Side-chain changes in a minibinder against a head-tail adaptor protein

A leucine on one strand of the target, a head-tail adaptor protein from Hyphomicrobiales, meets both helices of a 76-residue designed binder, amid a mixture of nonpolar and charged neighbours. The structures and binding effects described here are computational predictions, not measurements.

Target sequence: MTIGQMQELVVPEQYVAGGDDGYGNPGPGIWTGVEAWARIQPLKGSETVIAARLSGKQPVVIHLRWTPDLSDMTTAWRVRHADSGVIYDIKSVANMDEKREFLELLAERIT

Starting binder sequence: QQQEEEEEEAEEAEEAFIISSHKAHHPLHMQQRKAVRQNKGLSKEEKYEQREALWDQFVDAFSNAVQAYEEAAAQQ

Computed backbone of the complex, before any changes:
């Protein structure tokens, strides 16, 4: 039950490419981010359609409180659920109102 | 092989629809939130509660659109 409450601890993460080895070869990159409280709401689907999705991917809406640390979030970022390690691929980013109070993400579980 | 390619294309089309549906529904949701924000007859708590209800309505409308798409696609 996540409706009406931001009870999930997540980490919106940006991929930061690794450093140069001095010859133009980047090292391994890392995902870096800050913890945030979020609400995660899976989209509903029919029983028949859900059963036909063999990939196991499920679209979700993630609601976050806006902060300056998240102001640059794009679909290149991801969201990691802190407790379970589940990764969500961000498919769309929207600000829910003009006052920069909330962010709304369409995402898809990939793990 | 042919079936696997068709499944990938269907998944990509569904993903594109979901993204497009999100982008189509978001402006309406923002308009509704603006109306609540501008309603001076509401307390701060009432505005919060109404905006929470609008979130739920937006998610429901979005989910219903996706479900309808998926059901239509499954009957093809």
């Amino acid at each position: 039950m996540t409706i009406g409450q931001m009870q999930e601890l997540v980490v919106p993460e940006q991929y930061v490419a690794g450093g140069d080895d001095g010859y133009g070869n980047p090292g391994p990159g890392i995902w870096t981010g800050v913890e945030a409280w979020a609400r995660i709401q899976p989209l509903k689907g029919s029983e028949t359609v859900i059963a036909a999705r063999l990939s196991g991917k499920q679209p979700v809406v993630i609601h976050l409180r806006w902060t300056p640390d998240l102001s640059d979030m794009t679909t290149a970022w991801r969201v990691r659920h802190a407790d379970s390690g589940v990764i969500y691929d961000i498919k769309s980013v929207a600000n829910m109102d003009e006052k920069r109070e909330f962010l709304e993400l369409l995402a898809e579980r990939i793990t | 092989q042919q079936q696997e390619e068709e499944e990938e294309e269907a998944e990509e089309a569904e993903e594109a629809f979901i993204i497009s549906s999100h982008k189509a529904h978001h402006p309406l949701h923002m308009q509704q939130r603006k109306a609540v924000r501008q309603n001076k007859g509401l307390s701060k708590e009432e505005k919060y509660e109404q905006r929470e209800a609008l979130w739920d309505q937006f998610v429901d409308a979005f989910s219903n659109a996706v479900q309808a798409y998926e059901e239509a696609a499954a009957q093809q």

Each variant is built on and compared with the template, the best design up to that point. Changes are always in the binder.

Serine in place of Val59, in the second helix, is predicted to reduce affinity. Valine rests against target Gln41, whereas the serine variant yields no reliable pose. A small polar group probably covers this surface less well.

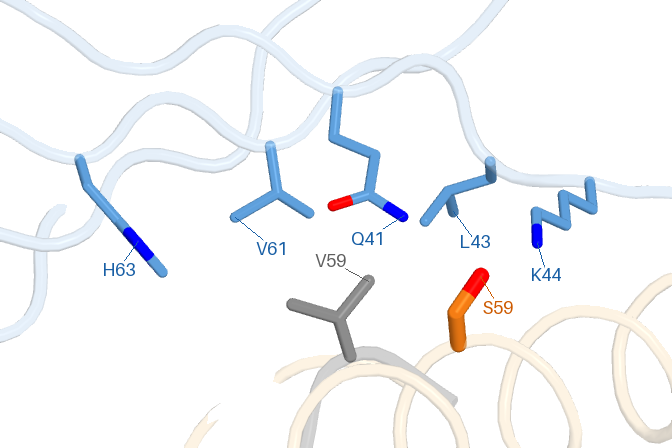
Serine in place of Val59 near target Gln41 and Val61, with the old side chain gray, the new one orange and target residues blue. Each close-up shows one of several predicted models, with close polar atoms joined by dashes; the discussion ignores those that don't recur across predictions.

Phenylalanine in place of Glu14, in the first helix, improves predicted binding and enters the template. A salt bridge with target Arg53 gives way to glancing contact with target Pro59 and Glu108, while other contacts rearrange. The ring's own slight contacts do not explain the gain.

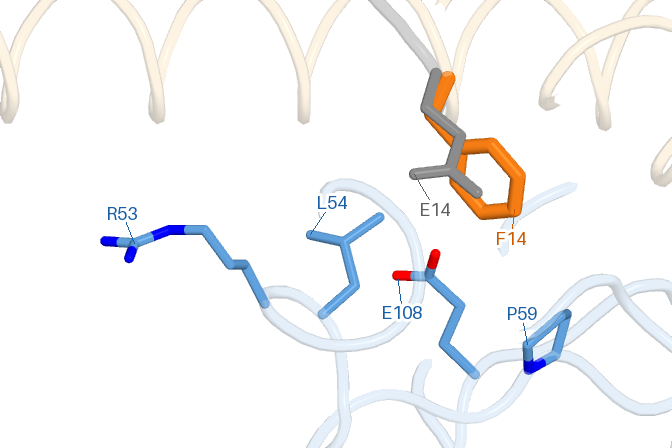
Phenylalanine in place of Glu14, with target Arg53, Leu54, Pro59 and Glu108.

With phenylalanine in place of Trp55, the modelled binder binds about as favorably as the template. Both rings lie against target Arg39, Gln41, Val61 and His63, so the smaller seems sufficient. Tryptophan stays.

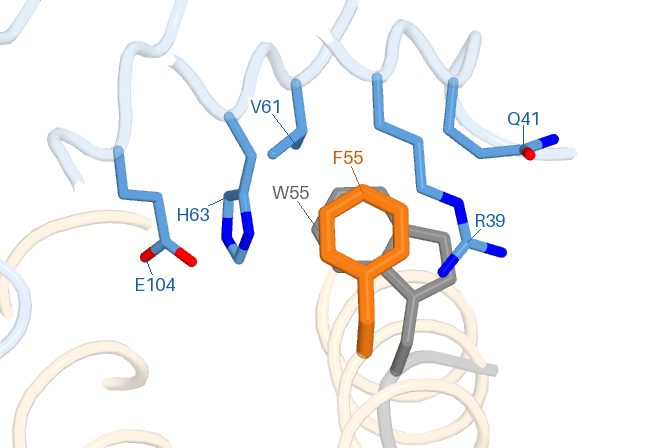
Phenylalanine in place of Trp55, with target Arg39, Gln41, Val61 and His63.

Threonine in place of Asp56 gives a variant expected to associate about as readily as the template, and is not adopted. Aspartate only grazes target Arg39 and threonine has no lasting contact, so little appears to be at stake.

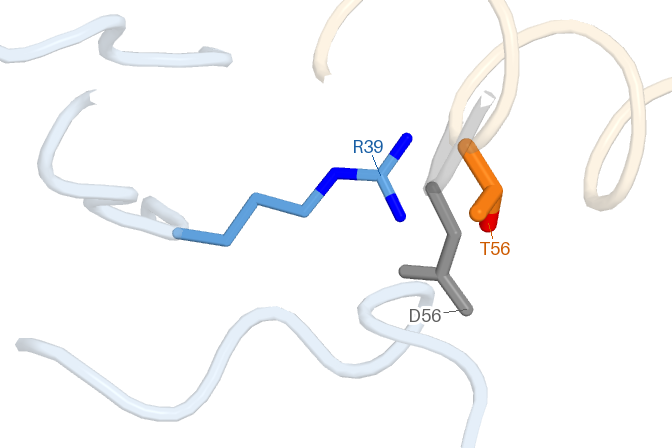
Threonine in place of Asp56, with target Arg39.

With proline in place of Asp60, the binder is predicted to bind worse. A salt bridge with target Lys44 disappears, and proline supplies no stable contact. Lacking a backbone amide hydrogen, it may also disturb the second helix.

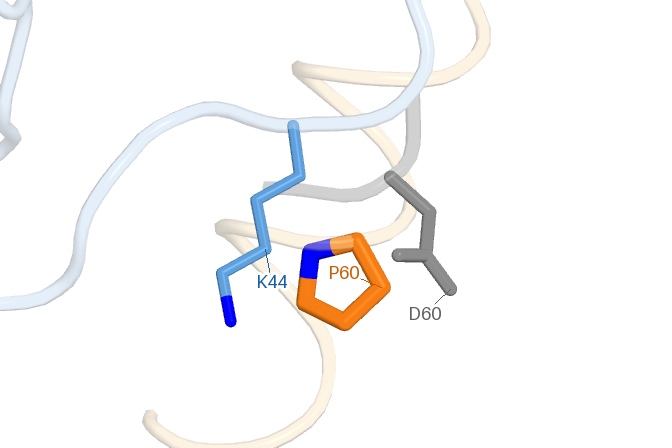
Proline in place of Asp60, with target Lys44.

Isoleucine in place of Gln67 enhances computed affinity and is carried forward. Glutamine touches target Ser46, while isoleucine spreads across Lys44, Gly45 and Ser46 of that target loop. The branched hydrocarbon probably fits more snugly against the loop than the amide does.

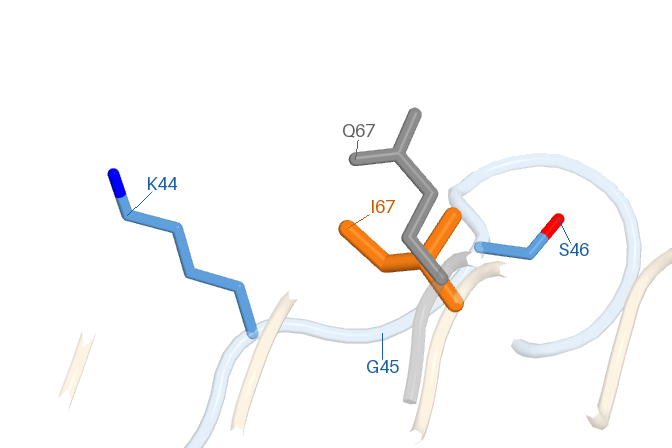
Isoleucine in place of Gln67, with target Lys44, Gly45 and Ser46.

Methionine in place of Ile18 reduces predicted binding. It keeps target Leu106 but trades target Glu108 for Pro59, and neighbouring binder Glu15 loses its salt bridge with target Lys57. Both side chains are nonpolar, which suggests that isoleucine's compact, branched shape matters.

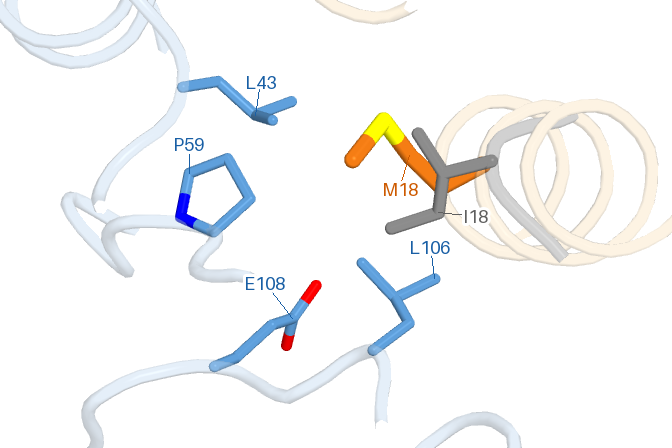
Methionine in place of Ile18, with target Pro59, Leu106 and Glu108.

With alanine in place of Glu70 and leucine in place of Ala73, the modelled binder binds more favorably, and both changes join the template. Position 70 gives up a hydrogen bond to the backbone of target Ser46 but still meets target Val49. Leucine brushes target Arg53, where alanine had no persistent contact. On the first helix, binder Phe14 now reaches target Ile50, and binder Glu11 engages target Leu54 and Ser55. The binder may sit better against this nonpolar stretch, but neither change can be credited alone.

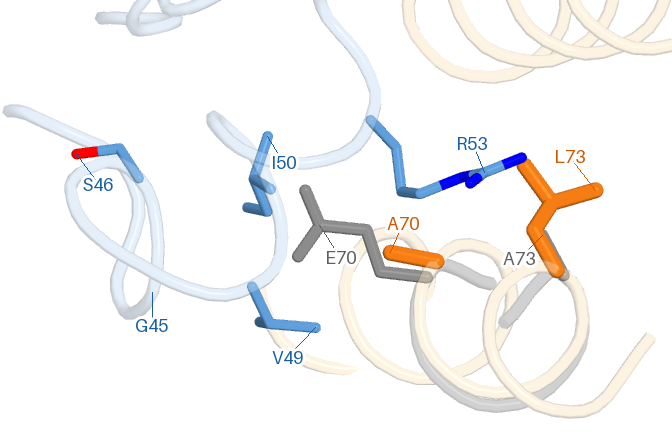
Alanine in place of Glu70 and leucine in place of Ala73, with target Ser46, Val49, Ile50 and Arg53.

Alanine in place of Glu11 together with leucine in place of Glu52 gives a variant expected to associate far less readily. Position 11 still touches target Leu54 but loses its hydrogen bond to target Ser55. Position 52 exchanges a salt bridge with target Arg39 for a faint contact with target His63, and the binder shifts on the target. The glutamates may hold it in register, although this pair cannot show which loss matters more.

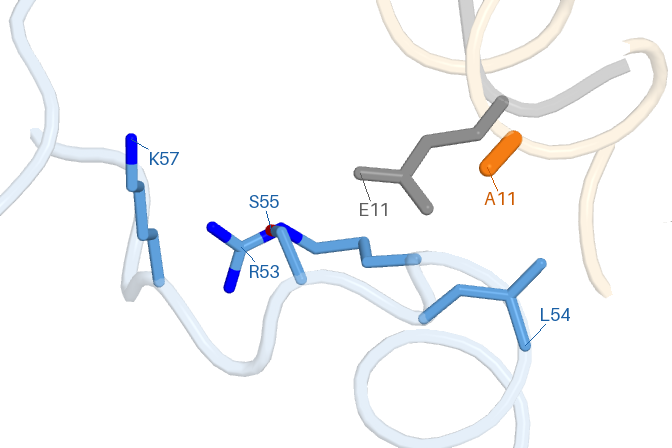
Alanine in place of Glu11, with target Leu54, Ser55 and Lys57.

With tyrosine in place of Glu52, the binder is predicted to bind worse. Tyrosine lies against target Arg39 and hydrogen-bonds to it, but the salt bridge is gone, and binder Ile67 leaves target Val49 and Ile50. A neutral hydrogen bond seems an inadequate substitute for the charge pair.

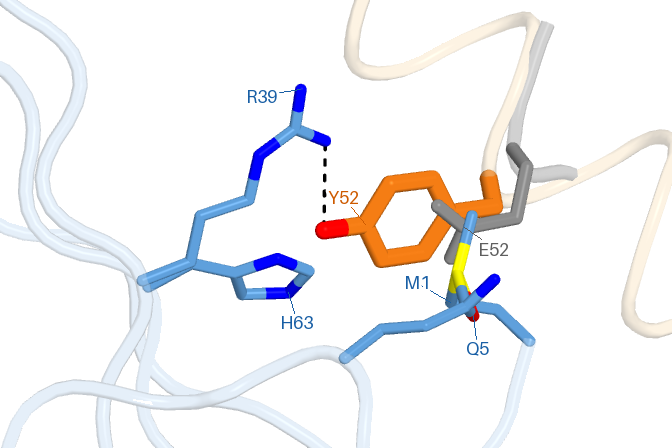
Tyrosine in place of Glu52, with target Gln5, Arg39 and His63 and the old binder superimposed on the new pose.

Phenylalanine in place of His22, in the first helix, raises computed affinity and becomes part of the template. Histidine hydrogen-bonds to target Ser92 and Glu104 and touches target Leu106. Phenylalanine forgoes those bonds but lies against target Val61, Ser92, Ala94, Leu105 and Leu106. Covering this largely nonpolar patch is apparently worth more than the polar contacts.

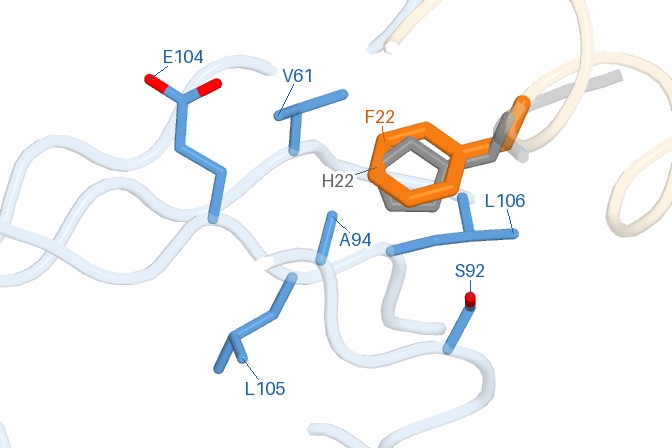
Phenylalanine in place of His22, with target Val61, Ser92, Ala94, Glu104, Leu105 and Leu106.

Tyrosine in place of Glu11 greatly reduces predicted binding. In this template, glutamate touches target Leu54, hydrogen-bonds to Ser55 and pairs with Lys57. Tyrosine instead leans on target Lys57 and hydrogen-bonds to target Glu108, while binder Glu15 also loses its salt bridge with that lysine. The loop thus appears to prefer an acidic partner.

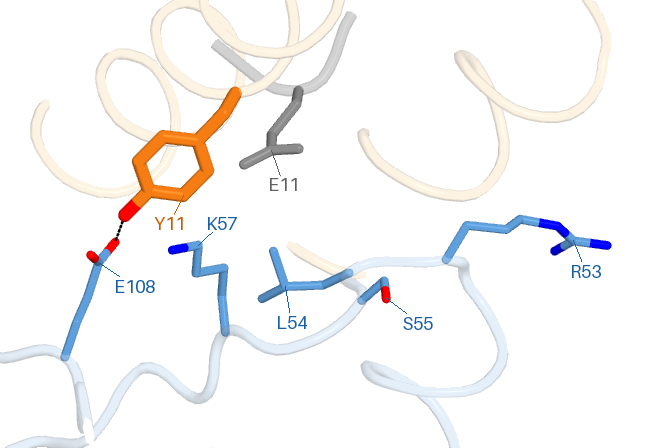
Tyrosine in place of Glu11, with target Leu54, Ser55, Lys57 and Glu108.

With glutamate in place of Tyr48, early in the second helix, the modelled binder binds about as favorably as the template. Packing and a hydrogen bond with target Gln5 are exchanged for contact with target Thr2, at no evident cost. Tyrosine is retained.

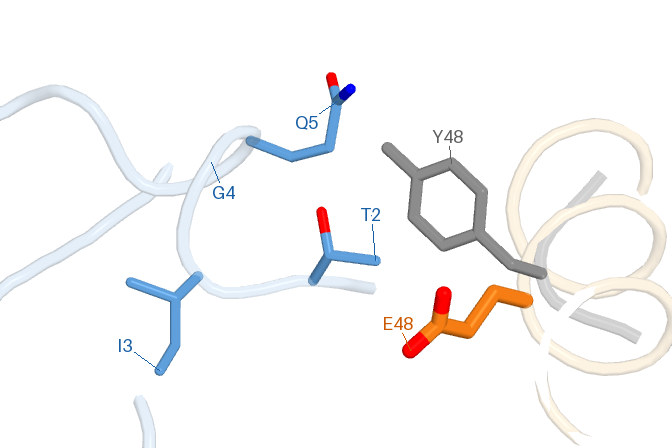
Glutamate in place of Tyr48, with target Thr2 and Gln5.

Tyrosine in place of Phe22 gives a variant expected to associate far less readily. The new hydroxyl allows a hydrogen bond to target Glu104, but the ring loses target Val61, Ala94 and Leu105, and binder Ile18 and Ile19 come away from target Leu106. Accommodating the hydroxyl probably pushes the ring out of its seat.

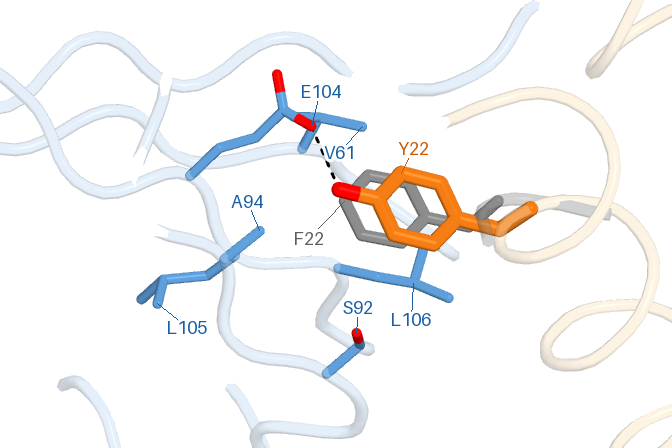
Tyrosine in place of Phe22, with target Val61, Ser92, Ala94, Glu104, Leu105 and Leu106.

With histidine in place of Phe62, in the second helix, the binder is predicted to bind worse. Phenylalanine spans target Leu43, Val61 and Leu106, whereas histidine reaches only Leu43. A smaller, polar ring seems poorly suited to this hydrocarbon cluster.

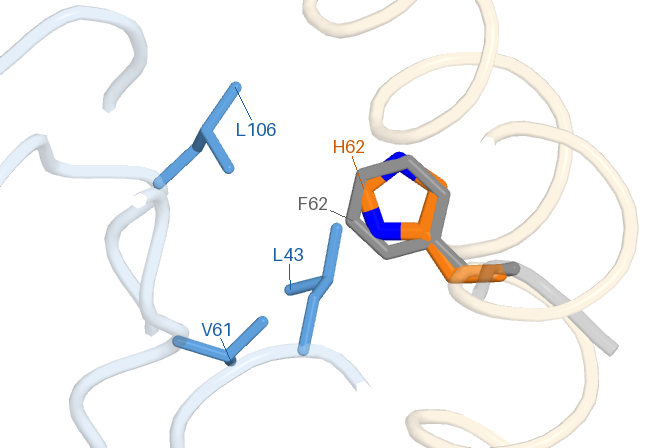
Histidine in place of Phe62, with target Leu43, Val61 and Leu106.

Isoleucine in place of Tyr48 is essentially neutral for computed affinity and is not kept. Like glutamate, it touches target Thr2 instead of Gln5. With aromatic, acidic and aliphatic residues faring alike, the contact with target Gln5 looks dispensable.

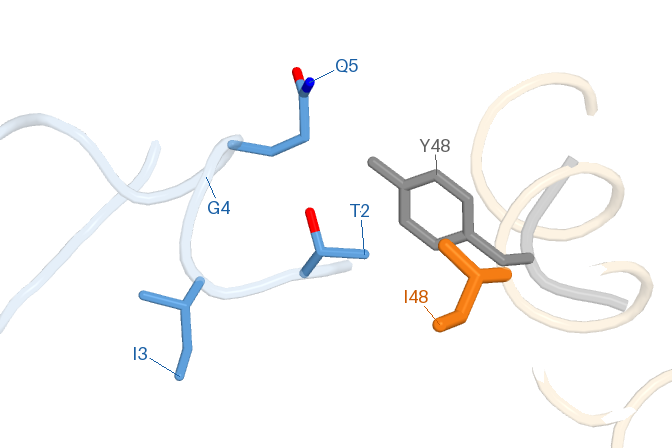
Isoleucine in place of Tyr48, with target Thr2 and Gln5.

Asparagine in place of Glu49 does essentially nothing to predicted binding, and the template stands. Neither side chain holds a contact with the target, which probably accounts for the indifference.

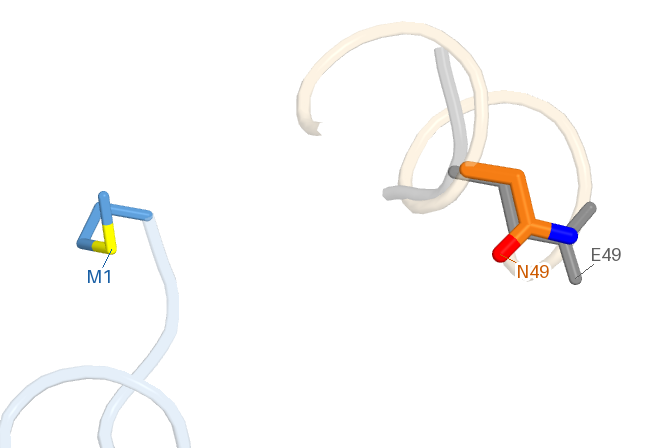
Asparagine in place of Glu49, with target Met1.

With leucine in place of Phe22, the modelled binder binds far less favorably. No dependable pose emerges, so its contacts cannot be compared with phenylalanine's. Alongside histidine and tyrosine, this suggests that the position needs a side chain both flat and wholly nonpolar.

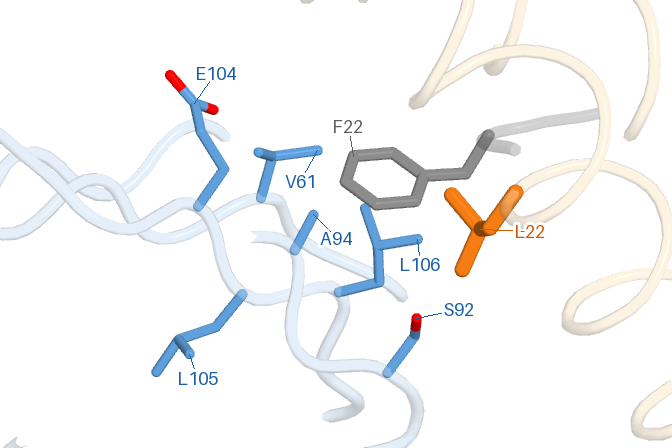
Leucine in place of Phe22, with target Val61, Ser92, Ala94, Leu105 and Leu106.

Glutamine in place of Glu52 gives a variant expected to associate less readily. It preserves contact with target Gln5 but loses the salt bridge with target Arg39, and a new bridge from binder Asp56 to that arginine does not make up the difference. Since the two side chains are nearly the same shape, the charge is probably what counts, as the tyrosine variant also suggests.

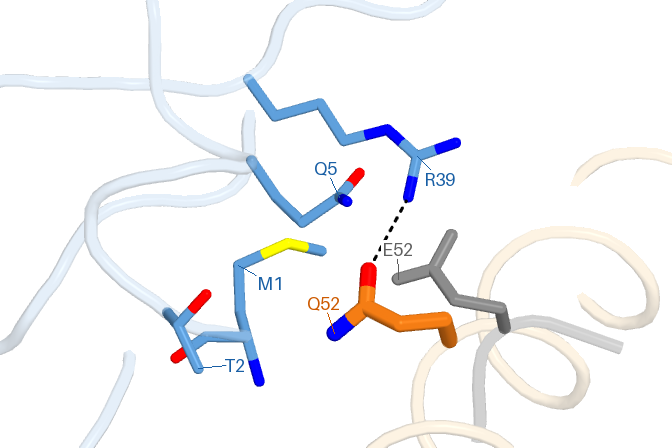
Glutamine in place of Glu52, with target Gln5 and Arg39.

The best design overall carries Phe14, Phe22, Ile67, Ala70 and Leu73. It is predicted to bind far better than the starting binder, and its interface is modelled with confidence.

Final binder sequence: QQQEEEEEEAEEAFEAFIISSFKAHHPLHMQQRKAVRQNKGLSKEEKYEQREALWDQFVDAFSNAVIAYAEALAQQ

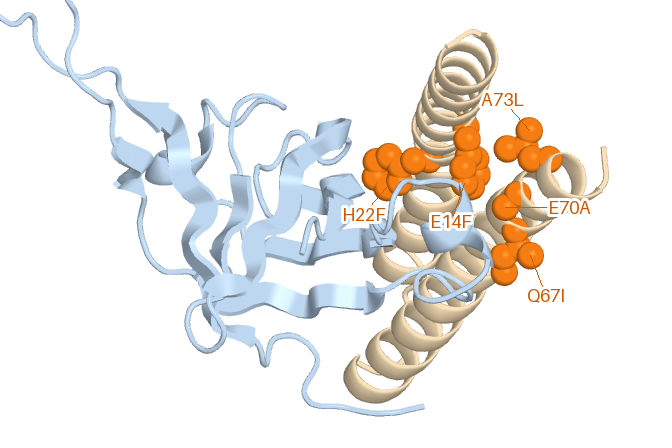
The whole final complex, with the target pale blue, the binder pale orange and side chains that differ from the start as orange spheres.

The predictions favor a nonpolar core over target Leu43, Val61 and Leu106, formed by phenylalanines at binder positions 22 and 62 and a branched isoleucine at 18. Beside it, they favor valine over serine at 59 and accept either tryptophan or phenylalanine at 55. Toward the target helix bearing Val49, Ile50 and Arg53, they favor phenylalanine at 14, isoleucine at 67, and Ala70 with Leu73 as a pair. Two binder glutamates are worth keeping: Glu11 for target Ser55 and Lys57, and Glu52 for target Arg39. Binder positions 48, 49 and 56 tolerate the changes tried. The predictions argue against polar rings in the core, leucine at 22, methionine at 18, proline at 60, and neutral replacements for either key glutamate.